Researcher: The target is the ribonuclease P protein component from Flavobacteriales: MDRTYNKHEKLKSQKLIEKLFTEGKSVSAYPLRLVFMETTFDDNVPIKTGVSASKRHFKKAVDRNRIKRLMREAYRLNKTIYFNNITTSYALMILYIGNSKPTYQQTEQSMNKLFKKFTNATSKETNNEKTT

The starting nanobody, numbered sequentially, is: EVQLVESGGGLVQPGGSLRLSCAASDYTSELDNMGWYRQAPGKGREFVAAINKDGWEAYADSVKGRFTISRDNSKNTVYLQMNSLRAEDTAVYYCAAREETGPRLAYWGQGTQVTVSS

This is the structural model for those sequences.
């Protein structure tokens, strides 16, 4: 479904999450941070993604859940643009690191900047290496 | 070079609780990830829990609901509250930390023994 964030695309594996903590690289576009790691998945899904909002800045669960919904929606609606040139598989965790409640538009704008930085950080896998 | 000092290990009966602490010093940049691993005799080192500077927490499935990681960024200290301890939790518990700009798994403590025995 074009509006779904399928369960196969969700990052839930303890081993993958541990590897993100130990091996992950990061880029930031305030108020978002992306932790990412190139890996392979048994189910051949190219990307698995999780979202998180910290209790440190948002004590109420309703606020954290709203922020996570905004991040998931921005990601889901734009993910085909984010990964159209990718040639390998990634595990991703998107963190909300800001201290104020965002709008959807702010979340989407920051998400787009975040994934431009991701593309730059993984640039050695561009189509230029495939046209020789 | 980052130094990590664990404390709080000991002998406890099944169903009991312990609180581990790990204090970091001599870091040159902000510590990002801090966490706990454990190693039982004759087994490999296994992940227990981690928390990053932004408050993102992760747990091994075997400890979810029983262990809680927390962190005081002002002191660069991480804590592990271990409740409902079982014999299979017996291990040396190691603190680990990673600087924001440093190598992946850069620094380890010397370990603290946790023994769960009747």
């Amino acid at each position: 479904m074009d509006r779904t964030y399928n369960k196969h695309e969700k990052l839930k594996s303890q081993k993958l999450i541990e590897k993100l903590f130990t091996e992950g690289k990061s880029v930031s576009a305030y108020p978002l941070r992306l932790v990412f790691m190139e890996t392979t998945f048994d189910d051949n899904v190219p990307i698995k993604t999780g979202v998180s909002a910290s209790k440190r800045h948002f004590k109420k669960a309703v606020d954290r859940n709203r922020i996570k919904r905004l991040m998931r929606e921005a990601y889901r609606l734009n993910k085909t643009i984010y990964f159209n040139n990718i040639t390998t598989s990634y595990a991703l965790m998107i963190l909300y690191i800001g201290n104020s409640k965002p709008t959807y538009q702010q979340t989407e704008q920051s998400m787009n900047k975040l994934f431009k930085k991701f593309t730059n950080a993984t640039s050695k896998e561009t189509n230029n290496e495939k046209t020789t | 070079e980052v130094q990590l000092v664990e404390s709080g290990g000991g002998l406890v009966q099944p169903g009991g609780s312990l609180r581990l602490s790990c204090a970091a010093s001599d870091y040159t940049s902000e510590l990002d990830n801090m966490g706990w691993y454990r190693q039982a005799p004759g087994k490999g080192r296994e992940f227990v829990a981690a928390i990053n500077k932004d408050g993102w927490e992760a747990y091994a499935d075997s400890v979810k609901g029983r262990f809680t990681i927390s962190r005081d960024n002002s002191k660069n200290t991480v804590y592990l509250q271990m409740n409902s301890l079982r014999a299979e939790d017996t291990a040396v518990y190691y603190c680990a930390a990673r600087e924001e700009t440093g190598p992946r798994l850069a620094y380890w403590g010397q370990g603290t023994q946790v023994t769960v025995s009747s």

Modeller: All structures and outcomes here are computed predictions, not measurements.

Researcher: Take D54Y+W56F+R98K. In CDR2, Asp54 makes a salt bridge with target Arg33 and contacts Ser54 and Ile97, while Trp56 lies against target Ile17, Leu20, Phe21, Val35, Met93 and Leu95. Arg98 in CDR3 hydrogen-bonds to the backbone of target Phe21 and Gly24. Is this favourable for binding?

Modeller: Strongly unfavourable, as predicted, with no reliable pose. Giving up a salt bridge while shrinking a large hydrophobic anchor may be costly, but the three swaps cannot be separated.

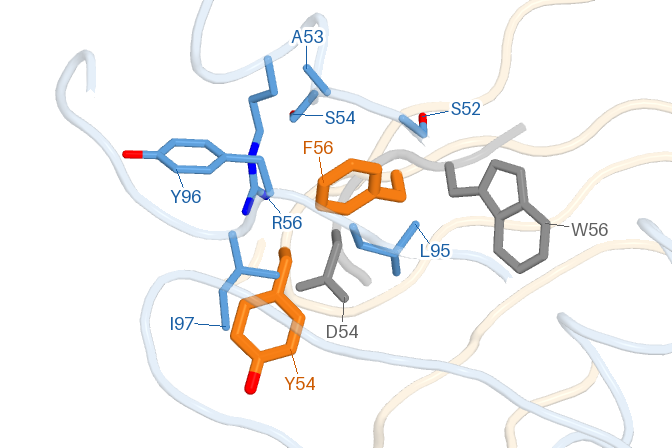
W56F and D54Y near target Ser52, Leu95 and Ile97, with old side chains gray, new ones orange and target residues blue. Dashes in these pictures mark polar contacts in a single prediction; the text counts only contacts that most of the models share.

Researcher: In D54Y+W56F+G102Q, the third swap is at a CDR3 glycine with no lasting target contact. Which way does that push binding?

Modeller: Steeply downward in the prediction, again without a trustworthy pose. Arg98 is intact here, so suspicion falls on the shared CDR2 pair.

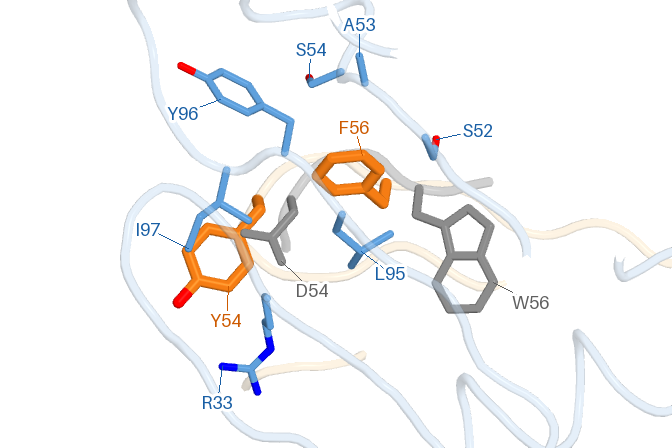
W56F and D54Y near target Arg33, Leu95 and Ile97.

Researcher: Next is K53Q+G55Y+R104H. Lys53 sits near the like-charged target Arg33 and makes a backbone hydrogen bond with Arg56. Gly55 grazes target Ser54, and Arg104 pairs with target Glu23. How does binding shift?

Modeller: Predicted binding falls sharply, and the placement is uncertain. Any relief from charge repulsion may be outweighed by losing the Glu23 salt bridge or putting a bulky ring in the CDR2 turn.

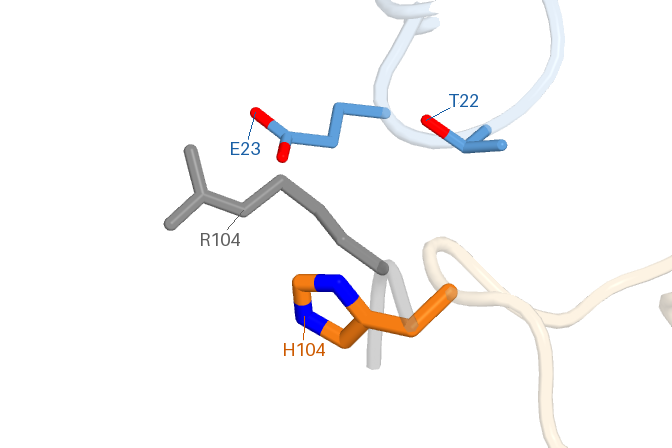
R104H beside target Thr22 and Glu23.

Researcher: Pro103 in CDR3 has no consistent contact with the target. Does P103T help or hurt?

Modeller: It hurts the prediction badly, leaving no dependable pose. Contacts don't explain this, though proline's rigid backbone may help shape the loop.

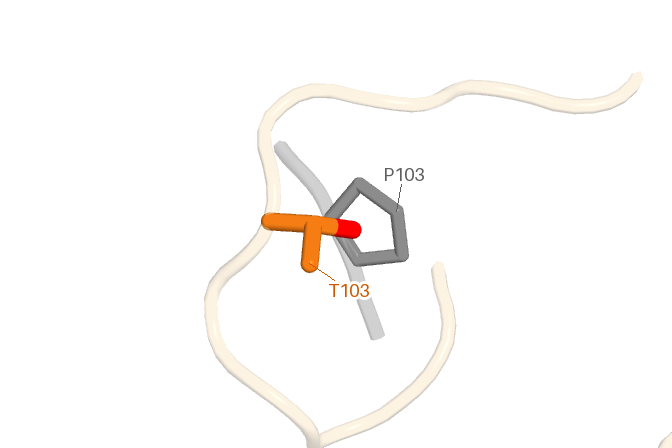
P103T, with no target residue close enough to draw.

Researcher: Consider A50V+G55V+L105F. Ala50 rests on target Phe21, Gly55 skims Ser54, and Leu105 meets Thr22. Does this design hold on as well?

Modeller: No, it is predicted to hold far less well, with no clear placement. Every swap adds bulk, so crowding is plausible, but I can't say where.

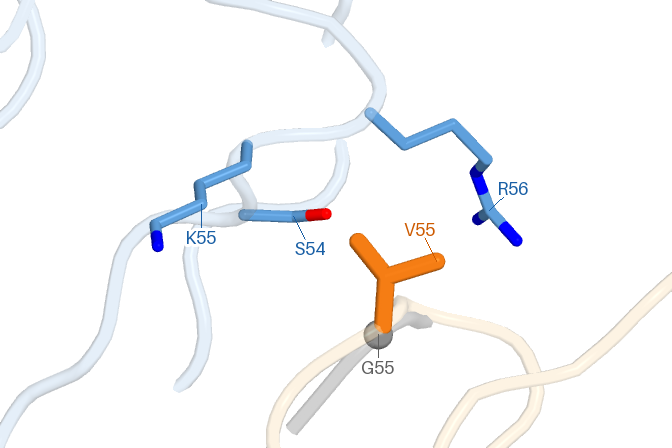
G55V laid onto the earlier design's pose, near target Ser54, Lys55 and Arg56.

Researcher: D32R+K53R+G55T changes Asp32, a CDR1 salt-bridge partner of target Arg33, along with Lys53 and Gly55. Favourable or unfavourable?

Modeller: Very unfavourable in the model, and the pose is unreliable. Reversing the charge at 32 probably turns attraction to target Arg33 into repulsion, although the other swaps may contribute. The starting design remains the reference.

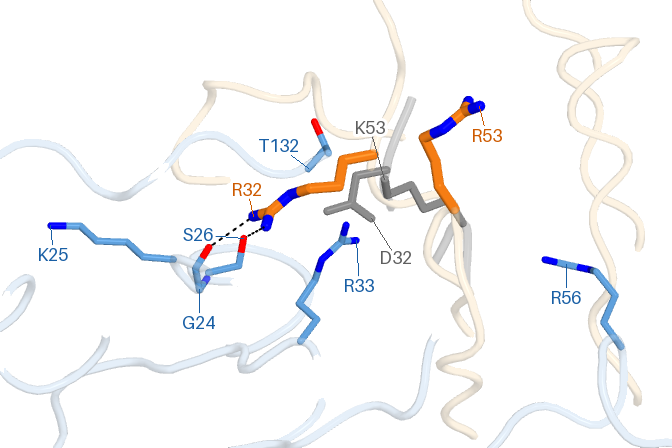
D32R and K53R near target Ser26, Arg33 and Arg56.

Researcher: D54Y+W56F+A58L combines the earlier CDR2 pair with a swap at Ala58, which touches target Phe21. In which direction does binding go?

Modeller: Upward, by prediction, and this becomes the reference. The pose shifts. Leu58 covers Ile17, Glu18 and Phe21 on the target helix, Phe56 lies against Phe21, Ser52, Ala53, Ser54, Leu95 and Tyr96, and Tyr54 rests on Arg33 and Ile97. Binder Asn52 also reaches target Phe21, and Glu100 gains a salt bridge with Arg33, while Asn33 leaves Phe21 and Lys53 moves away from Arg33 and Arg56.

Leucine may fill space left by the tryptophan, which would explain why the pair fared poorly alongside Ala58. No design isolates A58L, so the credit goes to the combination.

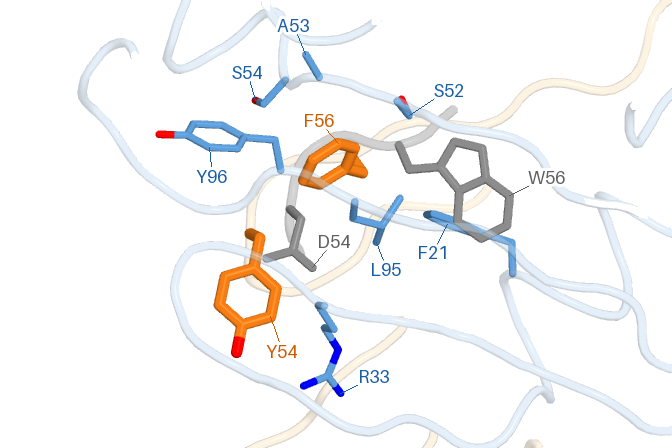
W56F and D54Y among target Phe21, Arg33, Leu95 and Tyr96.

Researcher: Tyr54 now lies on target Arg33 and Ile97. Does binding shift with Y54L?

Modeller: It shifts far downward in the prediction, and no convincing pose remains. A flat aromatic ring can lie along an arginine and offer a hydroxyl as well. Leucine does neither, so hydrophobicity alone seems insufficient here.

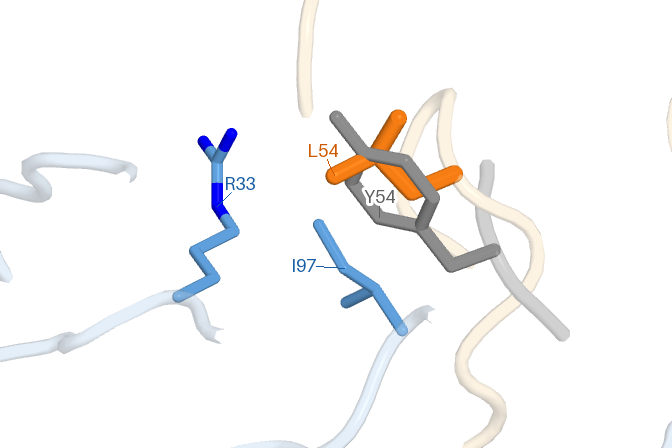
Y54L beside target Arg33 and Ile97.

Researcher: Glu100 in CDR3 forms that new salt bridge with target Arg33. Does E100D help or hurt?

Modeller: It is predicted to help, and becomes the reference. Asp100 keeps the bridge. Binder Asn33 now packs against target Thr22, Arg104 replaces Arg98 in bonding to the Gly24 backbone, and Lys53 is back near Arg33. The shorter acid may hold the same charge pair with less flexibility, letting the loops settle differently.

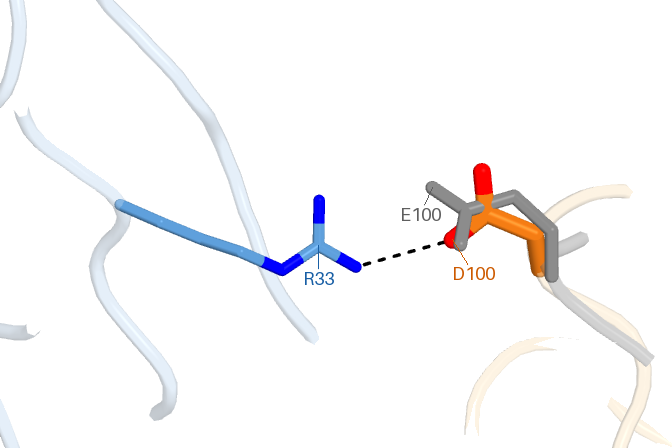
E100D beside target Arg33.

Researcher: Leu58 covers target Ile17, Glu18 and Phe21. With L58R, does the binder hold on as well?

Modeller: No, its modelled grip is much weaker. Arg58 still touches Ile17 and Phe21 but loses Glu18, despite their opposite charges. Binder Asn33 also leaves target Thr22, and Tyr59 loses its backbone hydrogen bond with Gln14. This spot appears to suit a compact hydrophobic side chain better than a long charged one.

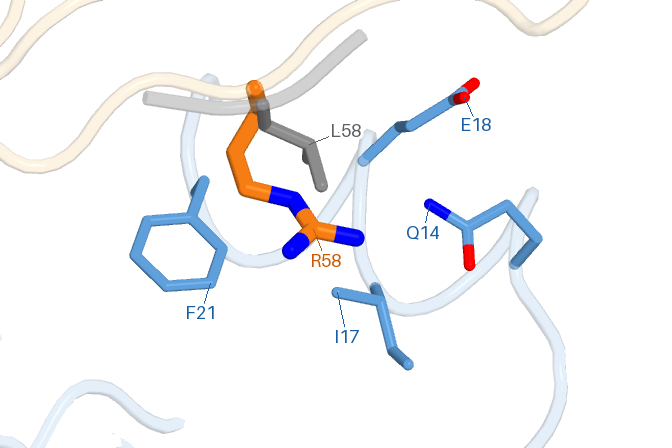
L58R near target Gln14, Ile17, Glu18 and Phe21.

Researcher: Now N33Q+A50L+D100E. Asn33 packs against target Thr22 and bonds to its backbone, Ala50 sits on Phe21, and Asp100 pairs with Arg33. Is that favourable?

Modeller: The prediction is heavily unfavourable. Glu100 keeps the salt bridge, but Gln33 only brushes target Phe21 and Leu50 only brushes Thr22. Binder Asn52 and Phe56 lose Phe21, and Phe47 loses Thr22, which new contacts from Arg98 and Leu105 don't offset. The larger side chains may prop the binder off the helix, though this design also undoes E100D.

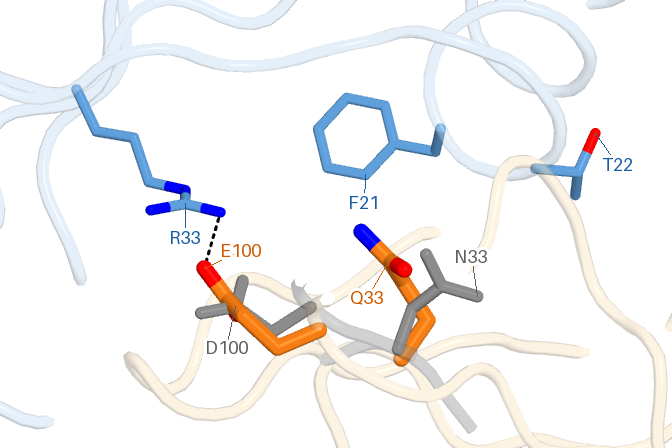
N33Q and D100E near target Phe21, Thr22 and Arg33.

Researcher: Arg98 bonds to the backbone of target Thr22 and leans on Glu23. Where does R98Y push binding?

Modeller: Nowhere much; predicted binding stays put, as does the reference. Tyr98 lies against both residues, and binder Asn33 gains contact with target Phe21. The added packing may make up for the lost hydrogen bond.

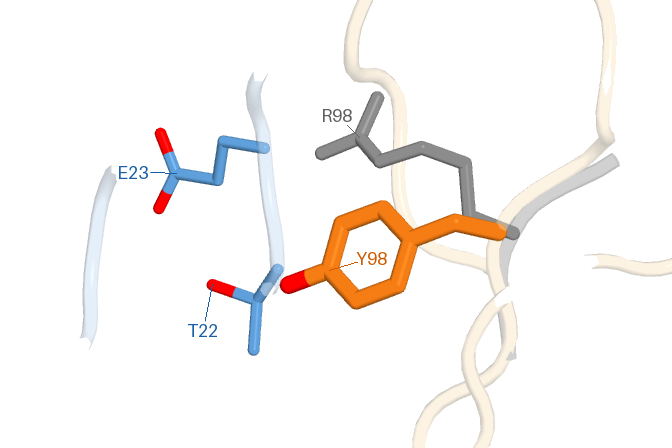
R98Y beside target Thr22 and Glu23.

Researcher: N33V alone replaces the asparagine that packs and hydrogen-bonds at target Thr22. How does binding shift, if at all?

Modeller: It shifts upward in the model, making this the reference. Val33 keeps the packing without the hydrogen bond, and binder Arg104 loses its bond to target Gly24. A small nonpolar side chain may fit against threonine's methyl group while avoiding the cost of stripping water from an amide.

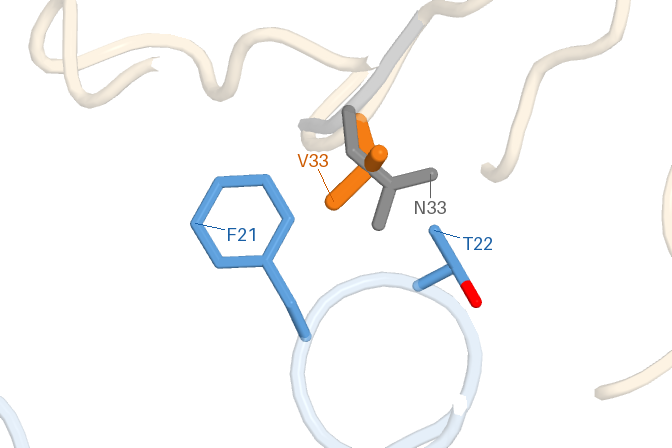
N33V beside target Phe21 and Thr22.

Researcher: Asn52 in CDR2 sits against target Phe21. Does N52L help or hurt?

Modeller: It hurts predicted binding greatly. Leu52 leaves Phe21 and makes only a glancing contact with target Leu95. Binder Ala50 also loses Phe21, Val33 loses Thr22, and Lys53 moves away from Arg33. Asparagine's flat, polar end may fit this space or support the CDR2 turn in a way leucine cannot.

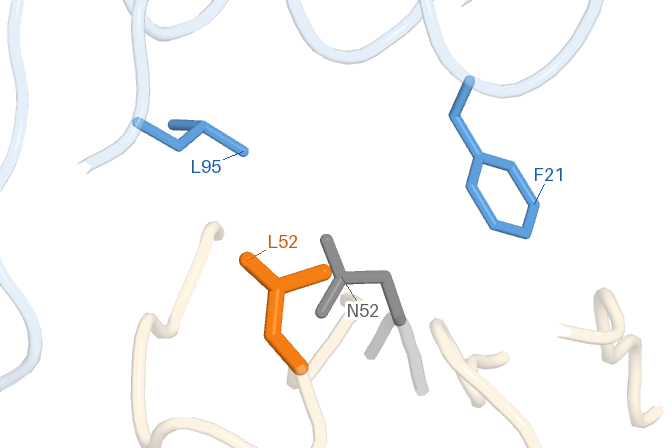
N52L near target Phe21 and Leu95.

Researcher: Arg98 still bonds to the target's Thr22 backbone. Does the R98K design hold on as well?

Modeller: Yes, about as well in the prediction, so the reference stands. Lys98 lies along target Thr22 and Glu23 and bonds to the Gly24 backbone, while Pro103 reaches target Lys25. Since tyrosine was also tolerated, this position seems to accept several long or large side chains.

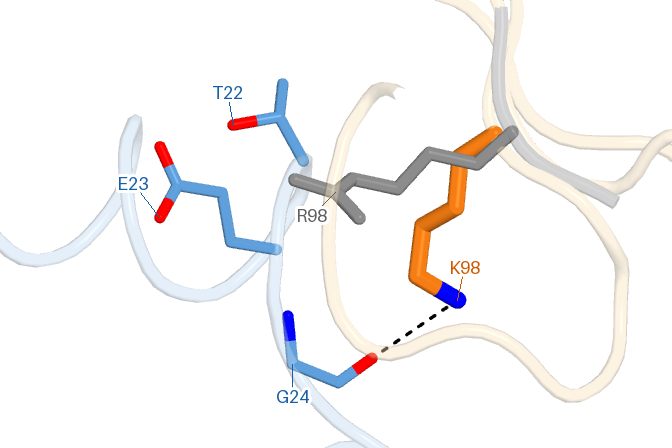
R98K beside target Thr22, Glu23 and Gly24.

Researcher: Gly55 makes only slight contact with target Arg56. Is G55L favourable or unfavourable?

Modeller: Neither; it is predicted to be neutral and isn't kept. Leu55 packs against Arg56, but contact with a flexible, charged side chain may be worth little. Glycine is evidently not required in this pose, so the earlier losses involving position 55 needn't have come from it.

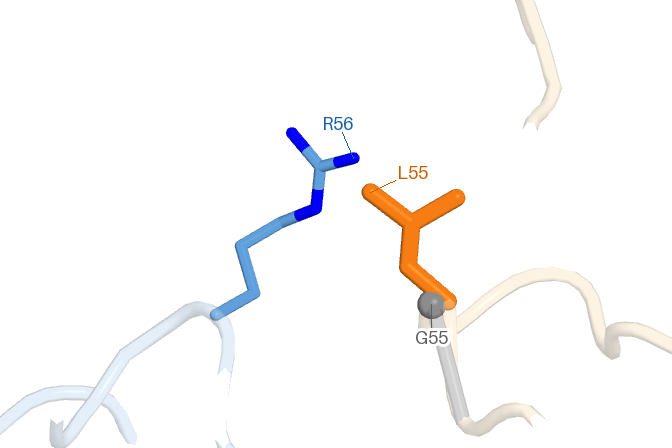
G55L beside target Arg56.

Researcher: Take N52L+F56V+R104Y. Asn52 touches target Phe21, Phe56 spans the patch from Phe21 to Leu95, Tyr96 and Ile97, and Arg104 just reaches Glu23. Which way does binding move?

Modeller: Far downward, as computed, with no credible pose. N52L was damaging on its own and could account for this. Valine is probably also too small for the space Phe56 fills, but that isn't tested separately.

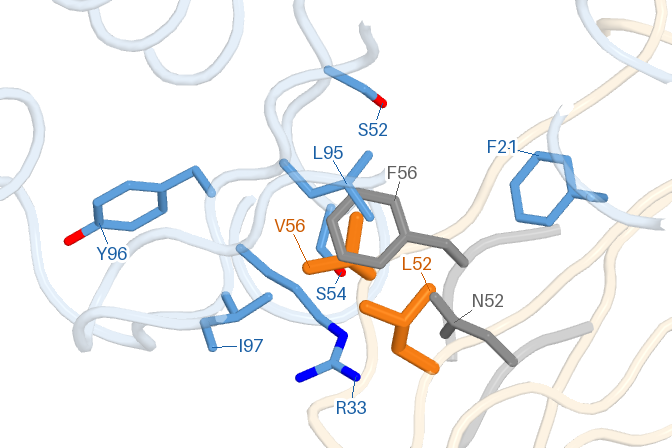
F56V and N52L near target Phe21, Leu95, Tyr96 and Ile97.

Researcher: Gly102 has no lasting contact with the target. Does G102Q alone shift binding?

Modeller: Predicted binding hardly shifts, and the reference is unchanged. Gln102 finds no stable partner either. Both G102Q and R98K are tolerated in this reference, which supports suspecting the CDR2 pair without Leu58 in the first two designs.

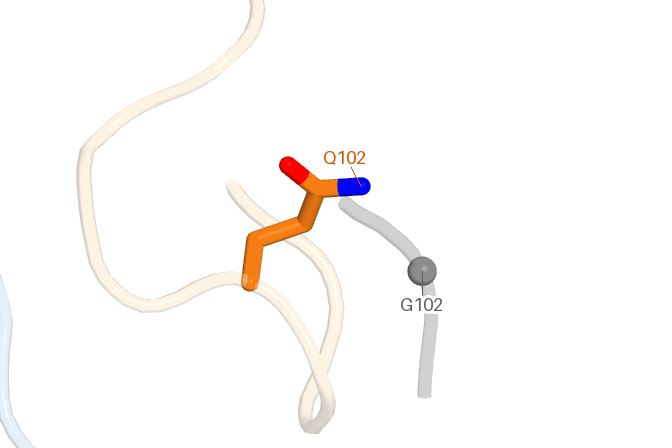
G102Q with the old binder laid onto the new pose and no target residue close enough to draw.

Researcher: Which design is best overall?

Modeller: The one carrying N33V+D54Y+W56F+A58L+E100D, which is predicted to bind far better than the start and has a confidently modelled interface: EVQLVESGGGLVQPGGSLRLSCAASDYTSELDVMGWYRQAPGKGREFVAAINKYGFELYADSVKGRFTISRDNSKNTVYLQMNSLRAEDTAVYYCAAREDTGPRLAYWGQGTQVTVSS

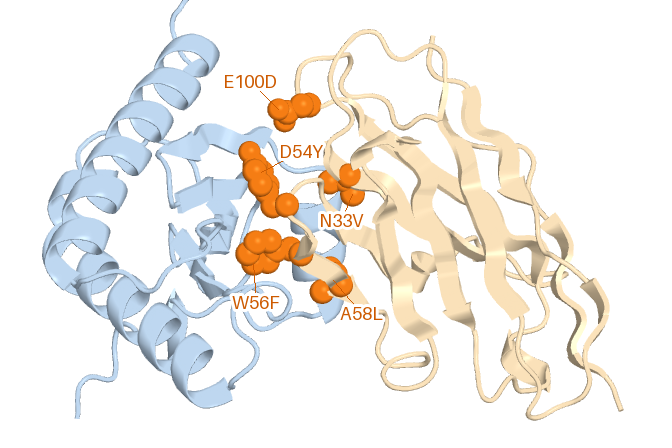
The whole final complex, with the target pale blue, the binder pale orange and side chains that differ from the start as orange spheres.

Researcher: What does this target want from a binder?

Modeller: The predictions favour close, mostly nonpolar packing around target Phe21 and its helix. Binder Leu58 covers Ile17, Glu18 and Phe21, while Phe56, introduced together with it, links Phe21 to the Leu95 region. Small Ala50 and Asn52 also meet Phe21, and Val33 and framework Phe47 meet Thr22.

At target Arg33, they favour short acids, Asp32 and Asp100, plus the aromatic Tyr54, which packs against the arginine and hydrogen-bonds to it in the final model. Binder positions 55, 98 and 102 tolerate the single swaps tried, without gain.

The predictions argue against arginine at binder position 58, leucine at 52 or 54, and threonine in place of Pro103. Less certainly, since those swaps came in groups, they discourage extra bulk at 33 and 50, a small side chain at 56, and a positive charge at 32.